# Designing a minibinder for a DUF1851 domain-containing protein

The target, a DUF1851 domain-containing protein from Gammaproteobacteria: MKKLLITLICMVSISNSANAYEIFKPIDTKETISCWASSFPNYTEIIGYSSLGHIFMKSPSDNAYAVLHPFKKGAKSYGVFENTAQFEKQILQEESFQTFVLNLDHVEQIGKHLGPLKEEEIYIPHPYPFLGGDESIDSYSKGNVWVMLEIVGQFYDVCS

The starting design, a 64-residue minibinder: MLTREQIAKALKDAGIEEAVSFLFLDNPNGEVEFIAEDGTVRRYRFSYDEETDELTVRDITDEE

Predicted complex (target, then binder):
Amino acid sequence: MKKLLITLICMVSISNSANAYEIFKPIDTKETISCWASSFPNYTEIIGYSSLGHIFMKSPSDNAYAVLHPFKKGAKSYGVFENTAQFEKQILQEESFQTFVLNLDHVEQIGKHLGPLKEEEIYIPHPYPFLGGDESIDSYSKGNVWVMLEIVGQFYDVCS
Amino acid sequence: MLTREQIAKALKDAGIEEAVSFLFLDNPNGEVEFIAEDGTVRRYRFSYDEETDELTVRDITDEE
């Protein structure tokens, strides 16, 4: 009983940087972010997202992983990993990724300003960077990750 | 660690749009997929030579 409870708590705690990103059971790219699916046809699964709205995608046919940058209209491929845990360990927890993609110090400051995120919430800058926003701490609000992906997709006209 | 200037130079030398530059700050090697204005997806491969501190990029969209 008590040891089982501790194990469940430790599993949640083991997801280090929970405020920086979420990992979950794969969901379908086309059903979740339909605007983006035709542009990245091999990445049919989403396995997570960052607190800033980067989408972690997976190609189940060859276990390739990529990160979609909605504000930059593109994705970066990180190659093949044995499983999502290895992708997380070797990429998401790598210092350079945490500094330059997850932007941990920036996210920490935003979190002090706005408070913690709920499930499927992200921090969203206003205006969006591609509309001239400066991503200052005061420019953020909380919003739904999938709604943000759809809105940005419409701005870029990638839905058609 | 790559600078924005190194990335911009590599893109300019390859004749590639500067907007792609933001995708390489964490890892100088790998492939990027960028959605062009006409809706087509361009693929770029980046290679960083740590000994020379040189970044190169190629458009590999049509390479299989």

The site centers on the target's stretch from Lys72 to Tyr78, which includes Lys73 and Lys76 and pairs with the binder's first strand. Target residues Trp36, Ser39, Phe40 and Val158 form one neighboring patch, and Ser96, Phe97, Phe100 and Val101 form another. All structures and changes in binding described here come from computation, and none from experiment.

## 1. What does F22E+D26V do?

Binder Phe22 rests against target Lys72. Binder Asp26, in a loop, makes a salt bridge with target Lys76, hydrogen-bonds to Tyr78 and Ser96, and touches Phe97 and Val101. Predicted affinity decreases sharply, and the binder cannot be placed reliably. Valine cannot make aspartate's polar side-chain bonds, a likely cost, though either mutation could be responsible.

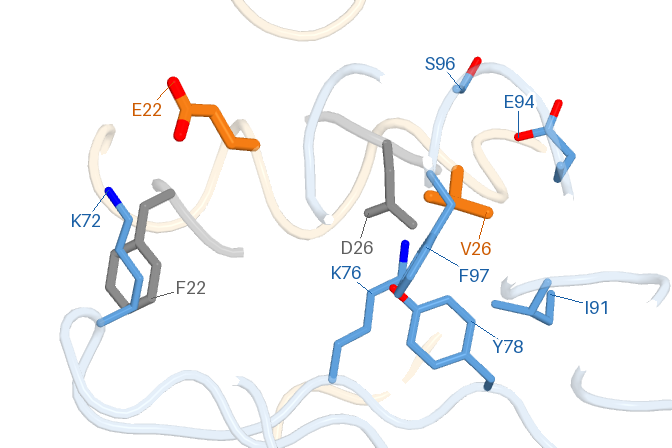
F22E+D26V near target Lys72, Lys76 and Tyr78, with old side chains gray, new ones orange and target residues blue. Throughout, dashed lines are the polar contacts of just the one model drawn; the discussion ignores those that don't recur across predictions.

## 2. How does E31K fare?

Binder Glu31, in the first strand, pairs backbone to backbone with target Ser77. The calculation strongly disfavors the mutation and finds no convincing binding mode. Lysine could make the same backbone bond, so the trouble may be its positive charge near the target's lysines.

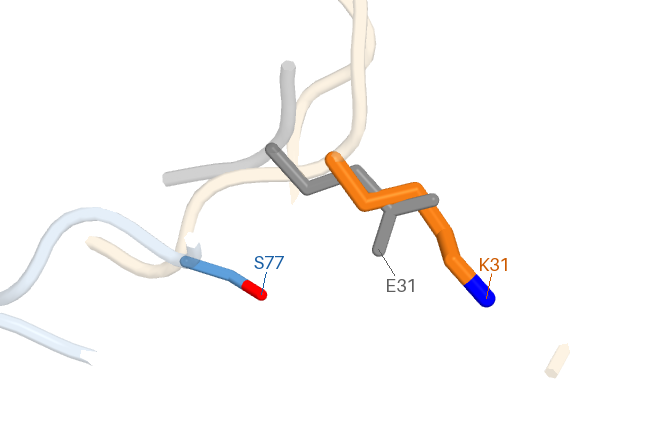
E31K overlaid on the earlier pose, beside target Ser77.

## 3. What follows from L25V+D26L?

Binder Leu25, in the second helix, touches target Phe100, while Asp26 bonds to Lys76, Tyr78 and Ser96. The predicted effect is negative, and the binder's position becomes uncertain. Leucine is roughly aspartate's shape without the charge, suggesting that shape is not enough, but the shorter Val25 may also contribute.

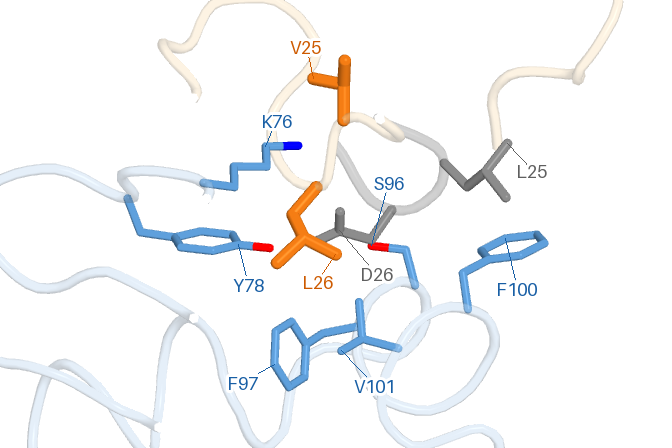
L25V+D26L overlaid on the earlier pose, near target Lys76, Tyr78 and Phe100.

## 4. What about D26G?

This mutation alone removes the binder side chain that reaches target Lys76 and Tyr78. It is predicted to be severely damaging, leaving no dependable model of the complex. Asp26 therefore appears to be an anchor, although glycine may also loosen the loop.

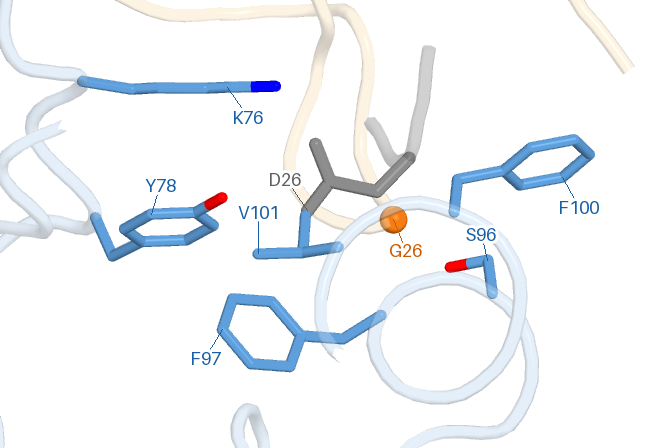
D26G overlaid on the earlier pose, near target Lys76, Tyr78 and Phe97.

## 5. How does N27D affect the interface?

Binder Asn27, in the same loop, makes a hydrogen bond to target Lys76 that involves the backbone. The modelled interface improves, and N27D is carried forward. Asp27 keeps the same bond, so contacts do not explain the gain. Added negative charge near Lys76 is a plausible reason.

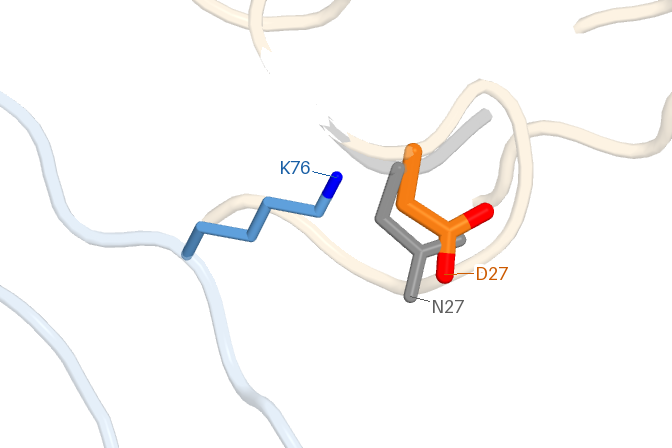
N27D beside target Lys76.

## 6. What happens with V41S?

Binder Val41, in the second strand, lies against target Ser39. Predicted affinity decreases steeply compared with the best design so far, and no trustworthy pose emerges. Serine is smaller and less suited to strands, so it may weaken both the contact and the binder's own sheet.

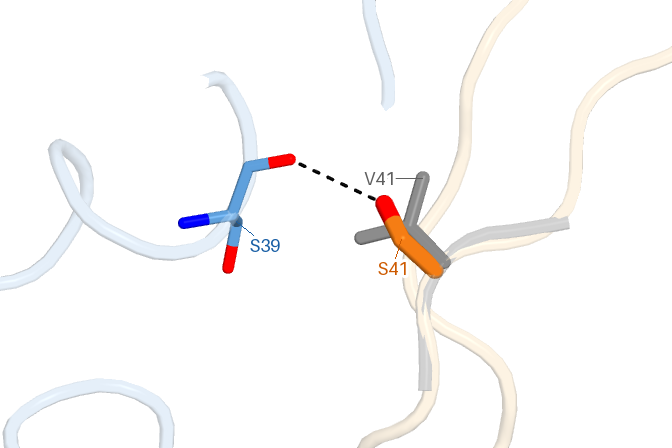
V41S beside target Ser39.

## 7. How does E31W compare?

Tryptophan replaces the binder glutamate whose backbone pairs with target Ser77. The modelled interface deteriorates greatly, even though Trp31 keeps the backbone bond and adds contact with Ser77. As with E31K, the lost negative charge may be what matters.

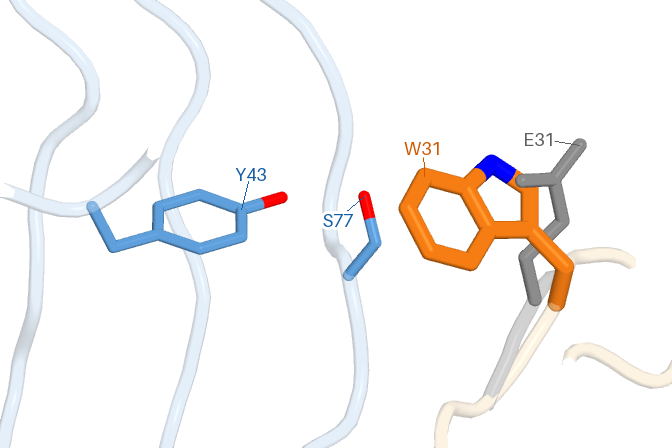
E31W near target Tyr43 and Ser77.

## 8. What does D26T+D27W do?

Both binder aspartates bond to target Lys76, and Asp26 also reaches Tyr78 and Ser96. The pair is heavily disfavored by the calculation, with no well-defined docking. Removing two negative charges beside Lys76 probably hurts, and tryptophan may crowd the loop.

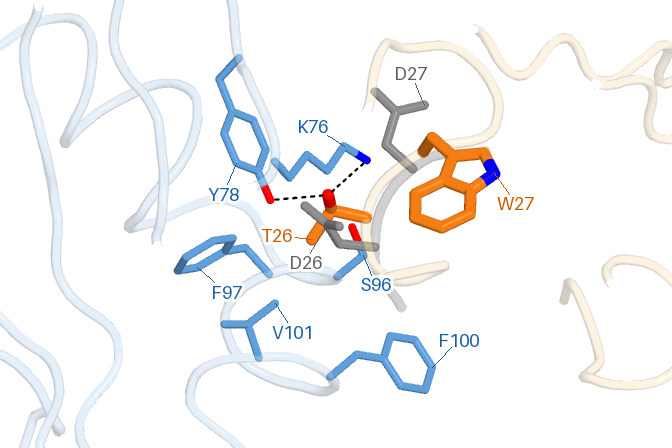
D26T+D27W near target Lys76, Tyr78 and Ser96.

## 9. Where does L25V+A36V lead?

Binder Leu25 meets target Phe100, and binder Ala36, in the first strand, grazes Lys73. The predicted effect is strongly negative. Both valines keep those contacts, but Asp26 no longer nestles against target Tyr78. A disturbed anchor could explain this, though the blame cannot be assigned to either mutation.

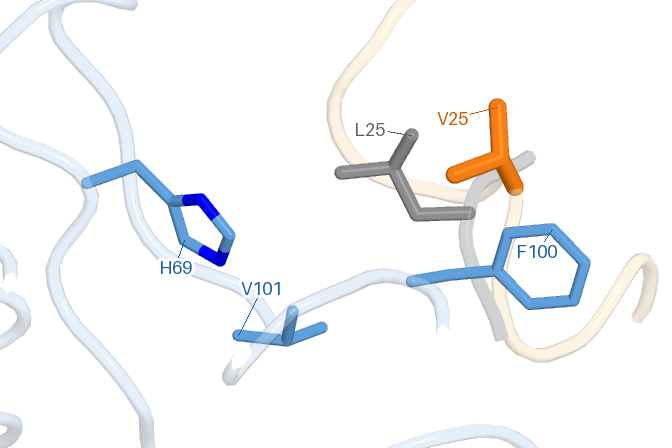
L25V near target His69, Phe100 and Val101.

## 10. What comes of F24L?

Binder Phe24, in the second helix, has no consistent contact with the target. The mutation is predicted to be advantageous and is kept alongside N27D. Leu24 only brushes target Lys76, but binder Leu23 settles against Gly74 and binder Asn29 gains a backbone hydrogen bond to Lys76. The smaller side chain may let its neighbors sit better.

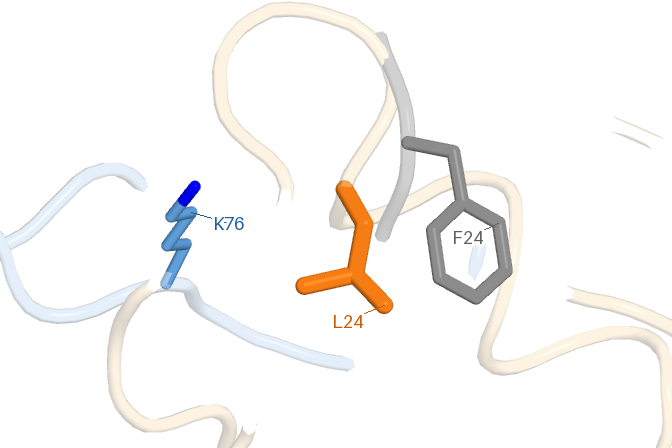
F24L near target Lys76.

## 11. How does L23S+E31A fare?

Binder Leu23 now covers target His69, Lys72, Gly74 and Ala75, while Glu31 pairs with Ser77. Predicted affinity decreases by a wide margin. The binder shifts, Ser23 just skims Lys76, and Asn29 loses its bond, although Ala31 maintains the strand pairing. Lost hydrophobic bulk, lost charge or both could be the cause.

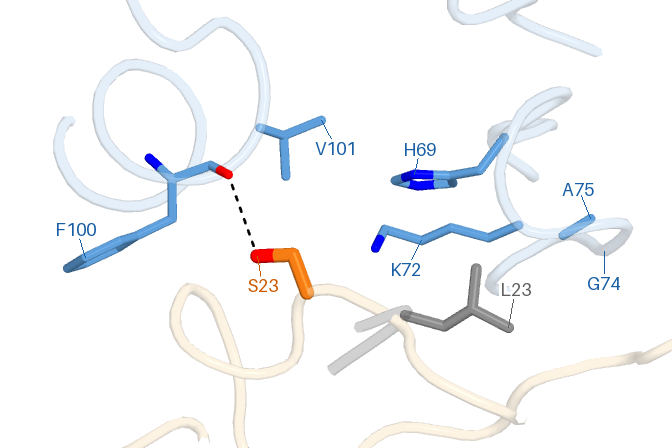
L23S near target His69, Lys72, Gly74 and Ala75.

## 12. What happens with P28L+E33R?

Binder Pro28 lightly contacts target Lys76. Binder Glu33 leans on Phe40 and pairs with the backbone of Ala75. The combination is predicted to be very damaging, and the binder finds no clear placement. Arginine may be repelled by the nearby lysines, and losing proline may relax the loop.

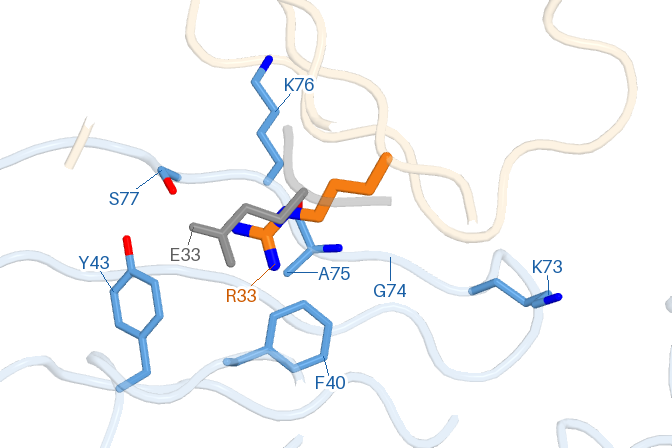
E33R overlaid on the earlier pose, near target Phe40, Lys73, Ala75 and Lys76.

## 13. What does L23M+E33S change?

Binder Leu23 lies over target His69, Lys72, Gly74 and Ala75, and Glu33 meets Phe40 and Ala75. The calculation favors the pair, and both mutations join the best design so far. Met23 touches His69, Gly74 and Ala75 and adds a backbone hydrogen bond to Lys76, while binder Ala19 comes against Lys72. Ser33 preserves glutamate's contacts. Flexible methionine may fit this surface better, but this step cannot separate the two mutations.

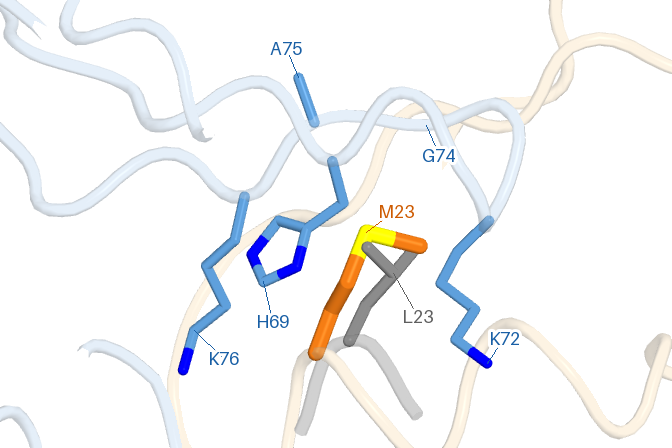
L23M near target His69, Gly74, Ala75 and Lys76.

## 14. What about A19S?

Binder Ala19, in the second helix, sits against target Lys72. The mutation is predicted to be tolerated, with no clear gain, and Ala19 stays. Ser19 touches the lysine only faintly, suggesting that this contact contributes little.

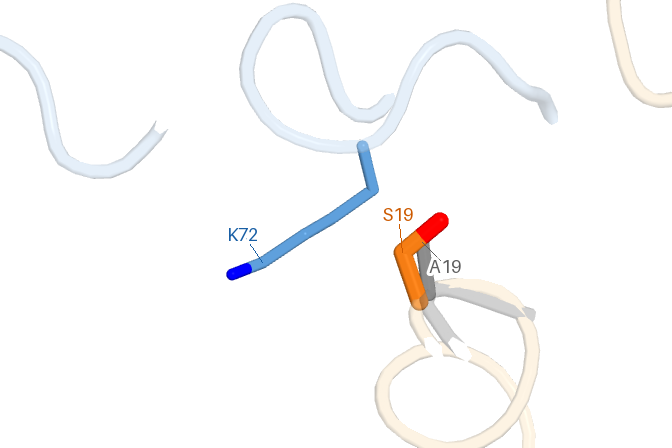
A19S beside target Lys72.

## 15. How does M23L compare?

This restores leucine while keeping Ser33, replacing the binder methionine that touches target His69, Gly74 and Ala75 and bonds to Lys76. The modelled interface deteriorates, so Met23 stays. Leu23 retains only His69 and Gly74, and binder Ala19 loses Lys72. Methionine thus matters in its own right here, perhaps because its unbranched chain lets the backbones approach more closely.

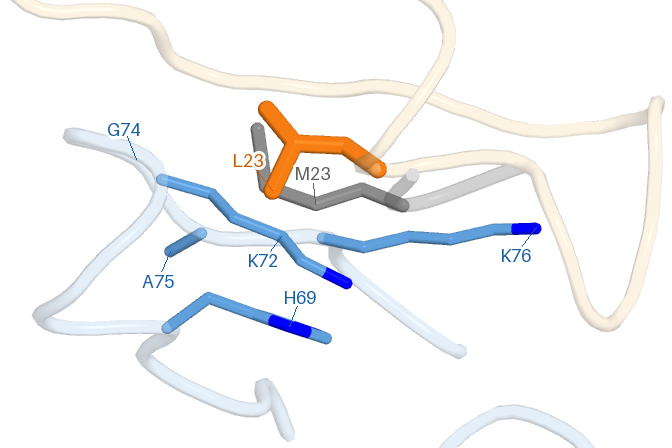
M23L near target His69, Gly74, Ala75 and Lys76.

## 16. What follows from D27Y+A36L?

Binder Asp27 hydrogen-bonds to target Lys76, and binder Ala36 sits just within reach of Lys73. The predicted effect is negative and large, with no credible arrangement of the complex. Tyrosine removes a charge that seemed helpful and both mutations add bulk, but their shares are unknown.

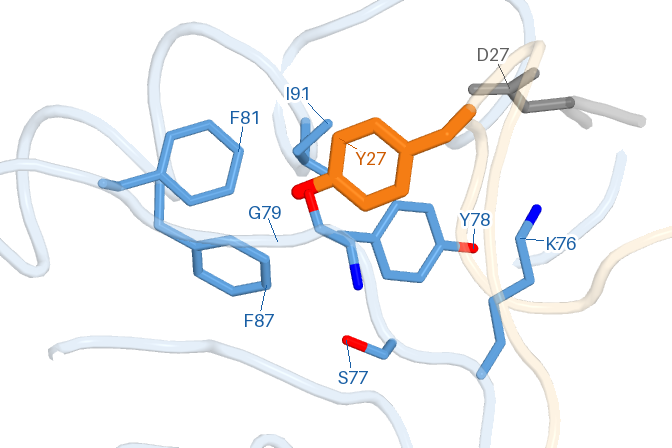
D27Y overlaid on the earlier pose, near target Lys76, Ser77 and Tyr78.

## 17. What does A19S+E64N do?

Binder Ala19 contacts target Lys72, whereas Glu64, at the binder's C-terminus, has no lasting target contact. Predicted affinity is essentially unchanged, and neither mutation is kept. Ser19 again skims Lys72 and Asn64 makes no stable contact, so both positions seem peripheral.

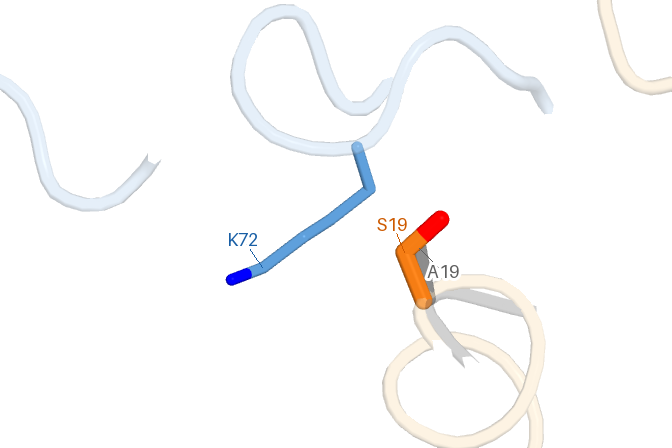
A19S beside target Lys72.

## What does this target want from a binder?

The best design overall carries L23M, F24L, N27D and E33S: MLTREQIAKALKDAGIEEAVSFMLLDDPNGEVSFIAEDGTVRRYRFSYDEETDELTVRDITDEE

Its interface is modelled with confidence, and its predicted binding is much better than the starting design's.

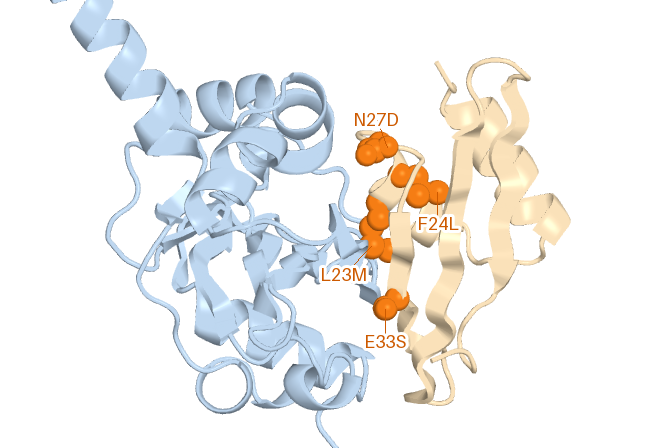
The final complex, with the target pale blue, the binder pale orange and side chains that differ from the start as orange spheres.

The predictions favor an acidic binder loop facing target Lys76, with Asp26 as the anchor and aspartate over asparagine at 27. They also favor keeping Glu31 in the strand that pairs with target Ser77, Ala75 and Lys73 through binder positions 31, 33 and 35. Serine suffices at 33, though it has no demonstrated benefit of its own.

Around this polar core, the models prefer methionine at binder position 23, over target His69, Gly74 and Ala75, along with leucine at 24 and valine at 41. Binder Leu25 meets target Phe100, and binder Ile35 spans Trp36, Ser39, Phe40, Lys73 and Val158, but Leu25 is never changed alone and Ile35 is untested.

The calculations argue against replacing Asp26 or Glu31, or putting serine at 41. Aromatic residues at 27, larger ones at 36, arginine at 33, and serine at 23 also look unfavorable, though only from combined mutations. Positions 19 and 64 appear to accept modest polar substitutions.